Designing a minibinder against a DUF1934 protein

A tyrosine on one of the target's strands is the landmark of this site, with loops around it and helices completing the surface. The target is a DUF1934 domain-containing protein from Legeriomycetaceae, possibly a single domain of it, and the binder has 71 residues. Every structure and effect on binding described here is computed, not measured.

Target: MENLITVQGMALLEEGESDVVALVFRILGNAKKEYRNGYYVTSESYSVNGKAHVTVQVVRDNQYRMLVIKCIKGVSEIKRGRISLIGYMSEYDYPNGMLICGQYSEFYTLDTKDKNAVPVGGSAFNNSTQISLVVETVARM

Starting binder: MEDYPMEVSMRVYPLPNGRYDVIIEVKVAGHNVFQPPLVTKEELNSPETRRELIAEAKEAARSYAEWLERQ

Predicted structure:
């Protein structure tokens, strides 16, 4: 209960890509995707044209890549973020993908037959009002 | 290798419910590895607890670096 309230509070306050990364780590913690539960959580951060870009990776210890998360600044970056996420999932064989900014998240799955990442139906969420569904979706992966 | 050079940093975010989000980042072998413990004020003020949290974060980073070498 308190952890979910905490994540909702962060979602209401987070706007930049670096703030979104903090939100992501809180979501992962509530979903139990951390080292104590057999997961590695890492990130890549780099600057392109003076803008920070952050990709978070979740890997199950001694197993395959599990989830890749593309953090975007806001909804204006959704189209570019989707392209980046889909490509990353296909290139590195991440079965699950997530695109997120402070107020919005959506989920992708990698089709194992053709290695194409496709949206998960019904899995586009408002982080402020639906954070428990976001956490539950990550937890089930 | 027994030792990996590591840089540890901690970010602390106070929360409305009297708890703290702590994000521990460990930079190792060109990677950033994160642990996001949720702690109370008493836990955060305990030097022993802080050492334990940092030690766990370093162990996670070491384990990740070793996993990468096996890939």
């Amino acid at each position: 209960m308190e952890n979910l309230i905490t994540v909702q509070g962060m979602a209401l306050l987070e706007e930049g890509e670096s703030d979104v990364v903090a939100l992501v780590f809180r979501i992962l913690g509530n979903a139990k995707k951390e080292y104590r539960n057999g997961y590695y959580v890492t990130s890549e951060s780099y600057s392109v044209n003076g803008k920070a870009h952050v990709t978070v990776q979740v890997v199950r210890d001694n197993q395959y890549r599990m989830l890749v998360i593309k953090c975007i600044k806001g909804v204006s970056e959704i189209k570019r973020g989707r392209i980046s996420l889909i490509g990353y999932m296909s290139e590195y064989d991440y079965p699950n993908g997530m695109l997120i900014c402070g107020q919005y998240s959506e989920f992708y799955t990698l089709d194992t037959k053709d290695k194409n990442a496709v949206p998960v139906g019904g899995s586009a969420f408002n982080n402020s009002t639906q954070i428990s569904l976001v956490v539950e979706t990550v937890a089930r992966m | 290798m027994e030792d990996y050079p590591m840089e540890v940093s901690m970010r602390v975010y106070p929360l409305p419910n009297g708890r703290y989000d702590v994000i521990i980042e460990v930079k190792v072998a060109g990677h950033n590895v994160f642990q996001p413990p949720l702690v109370t004020k008493e836990e955060l003020n305990s030097p022993e607890t802080r050492r334990e949290l940092i030690a766990e974060a370093k162990e996670a980073a070491r384990s990740y670096a070793e996993w990468l070498e096996r890939q």

Each mutant makes two changes to the binder and is compared with the baseline, the best design so far. The first baseline is the starting binder, which the model cannot place on the target with confidence.

Predicted binding after D21->L and F34->Y is far better than the baseline's. L21, on the binder's second strand, packs against the target's helical A22 and R26. Y34, on the third strand, touches target F25, V41, T42 and S43, and pairs its backbone with that of V41. Trading a charge for leucine plausibly makes the helix easier to cover, though either change could be responsible. Both are carried forward.

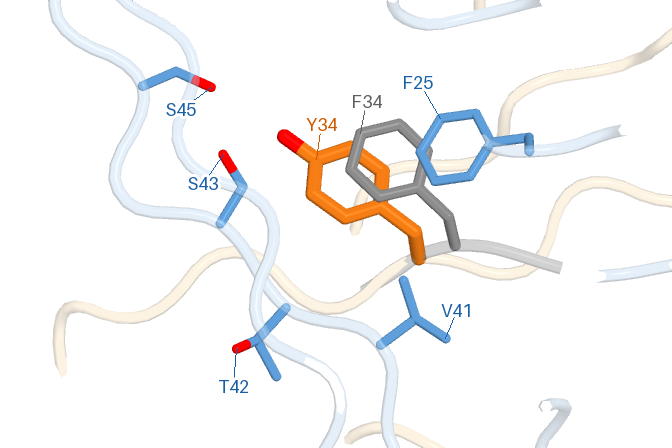
F34->Y beside target F25, V41, T42 and S43, with the old side chain gray, the new one orange and target residues blue. Only one of the repeated predictions is pictured each time, with dashes for its possible hydrogen bonds; the description keeps to bonds found in a majority of the models.

Carrying E59->V and Y64->F, the binder is predicted to bind far worse and has no reliable placement. On its second helix, E59 only grazes target Y35, while Y64 rests on target Y40, the landmark tyrosine, and T42. Phenylalanine keeps the ring, so these contacts do not readily explain the loss.

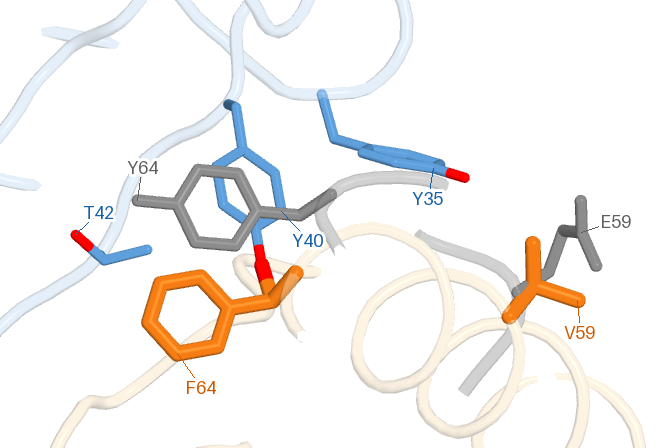
Y64->F and E59->V near target Y35, Y40 and T42.

The model says Y64->W with R70->Q greatly weakens the interface, leaving the pose uncertain. Binder R70 hardly reaches target D61 and N62, so the likelier culprit is tryptophan, which may be too bulky for the tyrosine's place against target Y40 and T42.

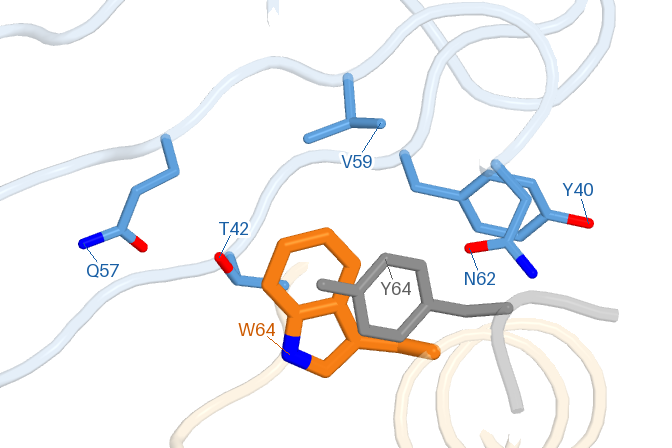
Y64->W with target Y40, T42 and V59.

Computed binding after L38->E and S63->D is worse than the baseline's. In a binder loop, E38 replaces leucine's packing on target R26 with a salt bridge. On the second helix, D63 hydrogen-bonds to target Y35 but loses serine's hydrogen bonding to target Y40, and binder W67 also leaves that ring. An exposed salt bridge competes with water and may not repay such losses.

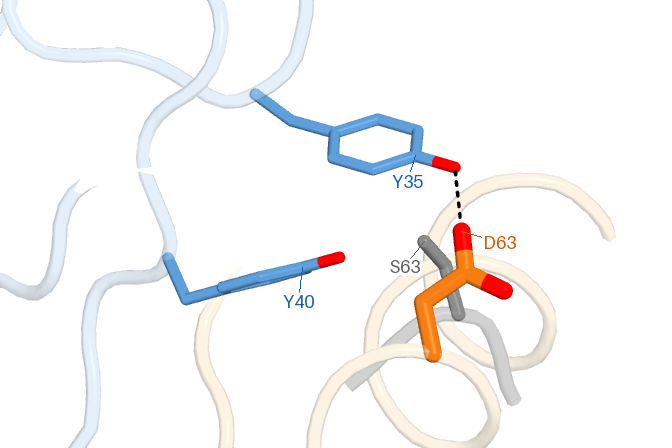
S63->D beside target Y35 and Y40.

With I23->F and R70->H, the binder is expected to bind far worse, and no dependable pose emerges. I23, on the second strand, fits against target A22 and F25, where a rigid ring may lack room. Binder R70 has little contact to lose, but its contribution cannot be separated.

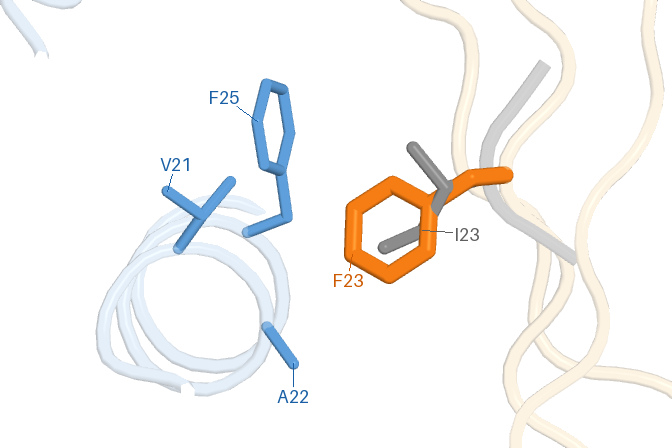
I23->F facing target V21, A22 and F25.

In the model, L38->A with W67->Y weakens the interface severely, and the placement becomes unreliable. Binder L38 covers target R26, and W67, on the second helix, covers target Y40 and V59. Both replacements are smaller, so lost packing at either spot could be the cause.

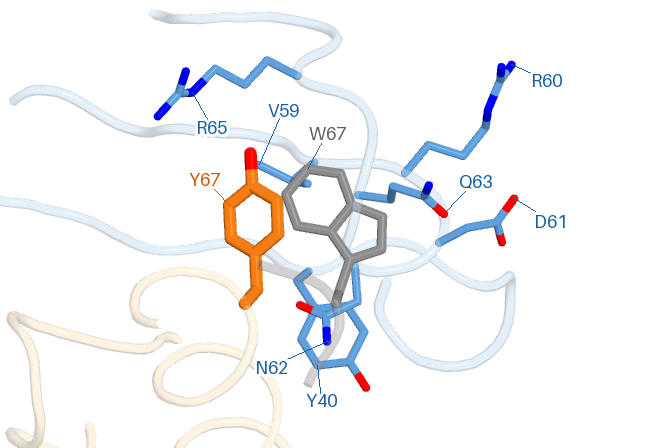
W67->Y near target Y40, V59, D61 and Q63.

Predicted binding after N17->G and N32->T falls below the baseline's. Glycine gives up the binder loop's hydrogen bond and packing with target T6. On the third strand, T32 merely brushes target V41, T42 and S43, whereas asparagine's backbone pairs with S43. The binder shifts, finding some new contacts but losing those of L21 with target A22 and L38 with target R26. One or both asparagines may help hold it in register.

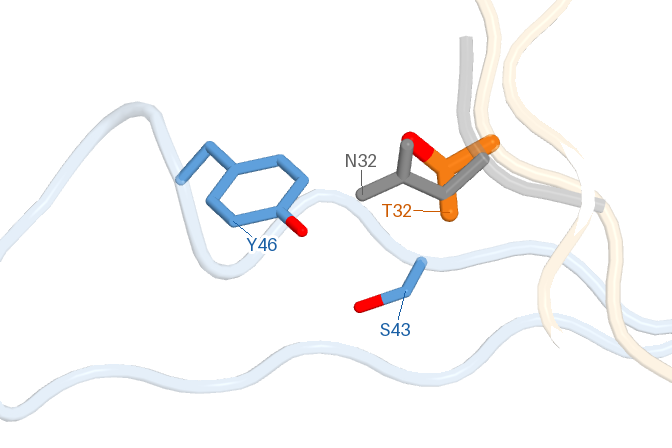
N32->T by target S43 and Y46, with the old binder laid onto the new pose.

Carrying A60->I and Y64->W, the binder is predicted to bind far worse, with no trustworthy pose. A60, on the second helix, sits against target Y35, where isoleucine may crowd the ring. Tryptophan at 64 now appears in two large losses, which supports a size limit without proving it.

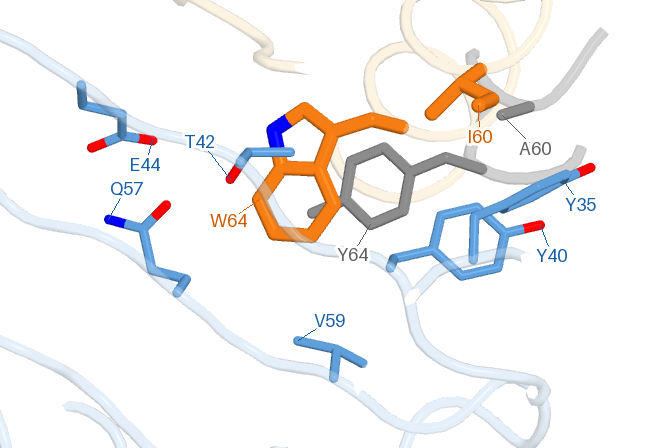
Y64->W and A60->I with target Y35, Y40 and T42.

The model says I23->F with P36->L badly weakens the interface and leaves the placement in doubt. Binder I23 and the loop residue P36 both touch target F25, so enlarging both may overfill that space. Phenylalanine at 23 again accompanies a large loss, although it is never tested alone.

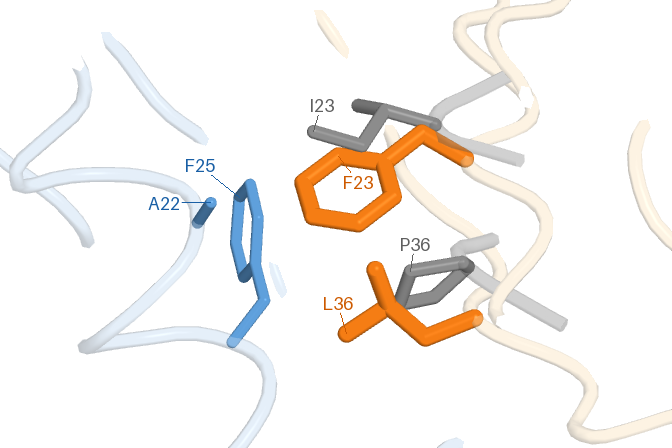
I23->F and P36->L around target A22 and F25.

Computed binding after S63->R and W67->M is better than the baseline's. Binder R63 still packs on target Y40 and, in place of serine's hydrogen bonding there, bonds to target Y35. M67 keeps tryptophan's contact with Y40 and trades target V59 for D61 and Q63. Binder Q35 and E56 also settle against target Y35. Aspartate at 63 makes the same contacts as arginine, so any advantage may lie in arginine's length or charge, or in methionine's flexibility. Both changes join the baseline.

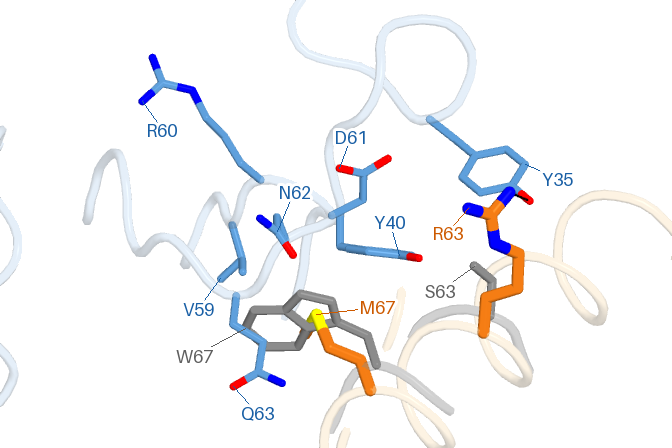
W67->M and S63->R near target Y35, Y40, D61 and Q63.

With N32->F and E56->K, the binder is expected to bind far worse. Binder F32 moves onto target Y40, abandoning asparagine's hydrogen bonds to target S43, and K56 on the second helix loses glutamate's contact with target Y35. The strand pairing slips: binder H31 and V33 now pair with target S43 and V41, while Y34 loses target V41 and F25. The new register seems a poor substitute, though the charge reversal may also matter.

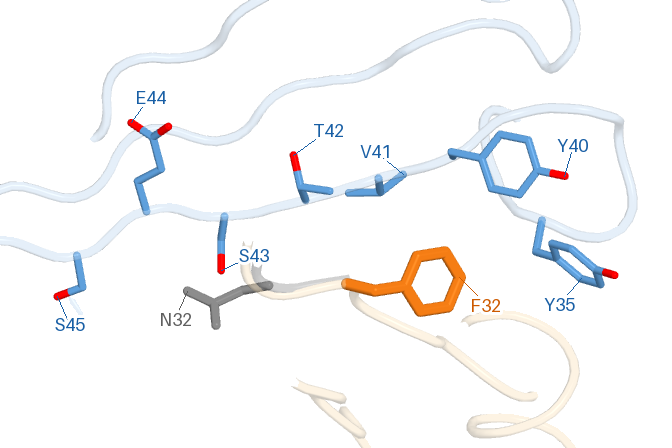
N32->F beside target Y40, V41, T42 and S43.

According to the model, Q35->F with P36->T strengthens the interface. On the binder's third strand, F35 keeps glutamine's contact with target Y35 and adds target R36, neighbors that both suit an aromatic ring. Binder T36 touches target F25, as proline does. Elsewhere, binder E56 gains a salt bridge with target R36, and L68 reaches target Q63. Both changes are kept, with the credit undivided.

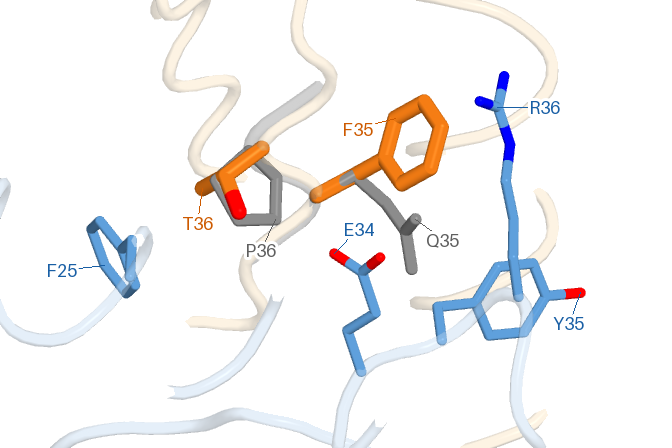
Q35->F and P36->T with target F25, Y35 and R36.

Predicted binding after R19->K and Q71->L is on par with the baseline's. Neither side chain at 19, on the binder's second strand, holds a lasting target contact, and the terminal leucine packs on target Q63 as glutamine does. These positions appear tolerant, and the baseline stays.

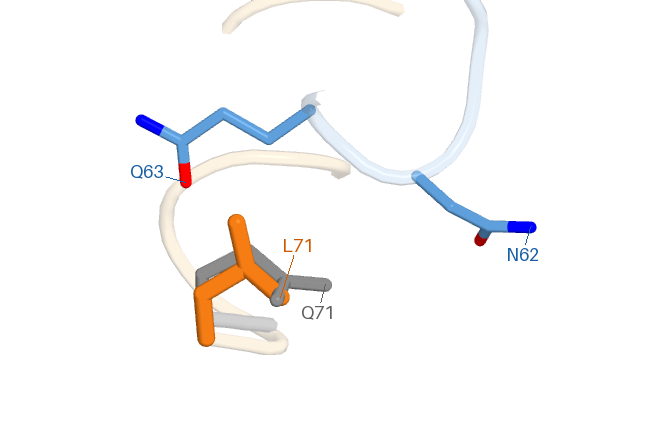
Q71->L near target N62 and Q63.

Carrying L53->F and Y64->F, the binder is predicted to bind much like the baseline, which is retained. Position 53, on the second helix, only skims target R36 either way. Binder F64 preserves tyrosine's packing on target Y40, T42 and V59, so the hydroxyl looks dispensable here. The earlier loss with Y64->F may therefore reflect E59->V or the different baseline.

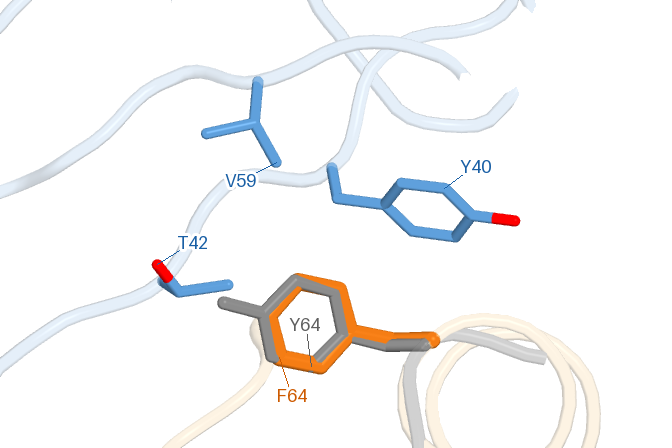
Y64->F against target Y40, T42 and V59.

The model says I23->A with Y34->P greatly weakens the interface, and it finds no convincing pose. Alanine shortens the binder's reach toward target F25. Proline removes the ring that spans target F25, V41, T42 and S43, and it lacks the backbone NH used in strand pairing. Either change could plausibly undo the fit.

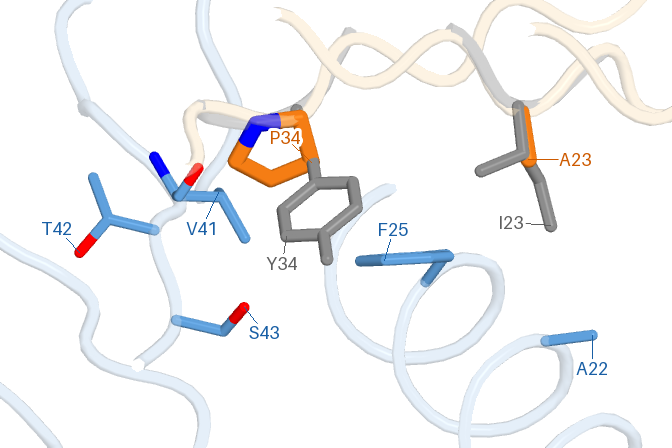
Y34->P and I23->A near target F25, V41, T42 and S43, with the mutant laid onto the baseline's pose.

Computed binding after N32->L and Y64->H is far worse than the baseline's, again without a reliable placement. Leucine cannot make the side-chain hydrogen bond that binder N32 offers target S43. Histidine is smaller and more polar than tyrosine and may cover target Y40, T42 and V59 poorly.

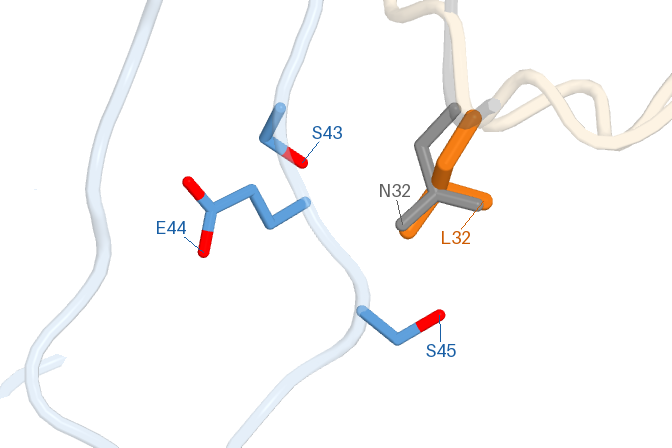
N32->L by target S43, E44 and S45, with the mutant laid onto the baseline's pose.

The best design overall carries D21->L, F34->Y, Q35->F, P36->T, S63->R and W67->M. It has a confidently modelled interface and is predicted to bind far better than the start.

Final binder: MEDYPMEVSMRVYPLPNGRYLVIIEVKVAGHNVYFTPLVTKEELNSPETRRELIAEAKEAARRYAEMLERQ

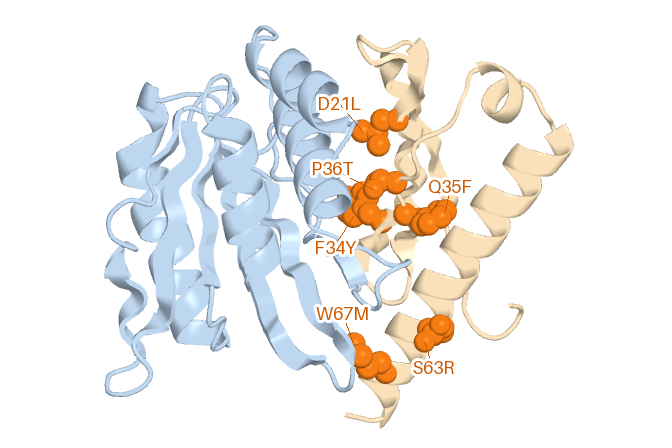
The final complex, with the target pale blue, the binder pale orange and the side chains that differ from the start as orange spheres.

The predictions favor a binder that pairs a strand with target V41 and S43, using asparagine at binder position 32 and tyrosine at 34. Against the target's helical A22, F25 and R26, they favor medium-sized aliphatic side chains: binder L21, I23 and L38. Nearby, binder N17 supplies a contact with target T6.

Around target Y35 and R36, the preferred set is an aromatic at binder 35, glutamate at 56 and a small residue at 60. Target Y40 is best served by arginine at 63, a six-membered ring at 64 and flexible methionine at 67. Because the changes come in pairs, each preference is an inference. The predictions argue against proline in the pairing strand, replacing N32, enlarging or shrinking I23, tryptophan or histidine at 64, and giving up packing for a salt bridge.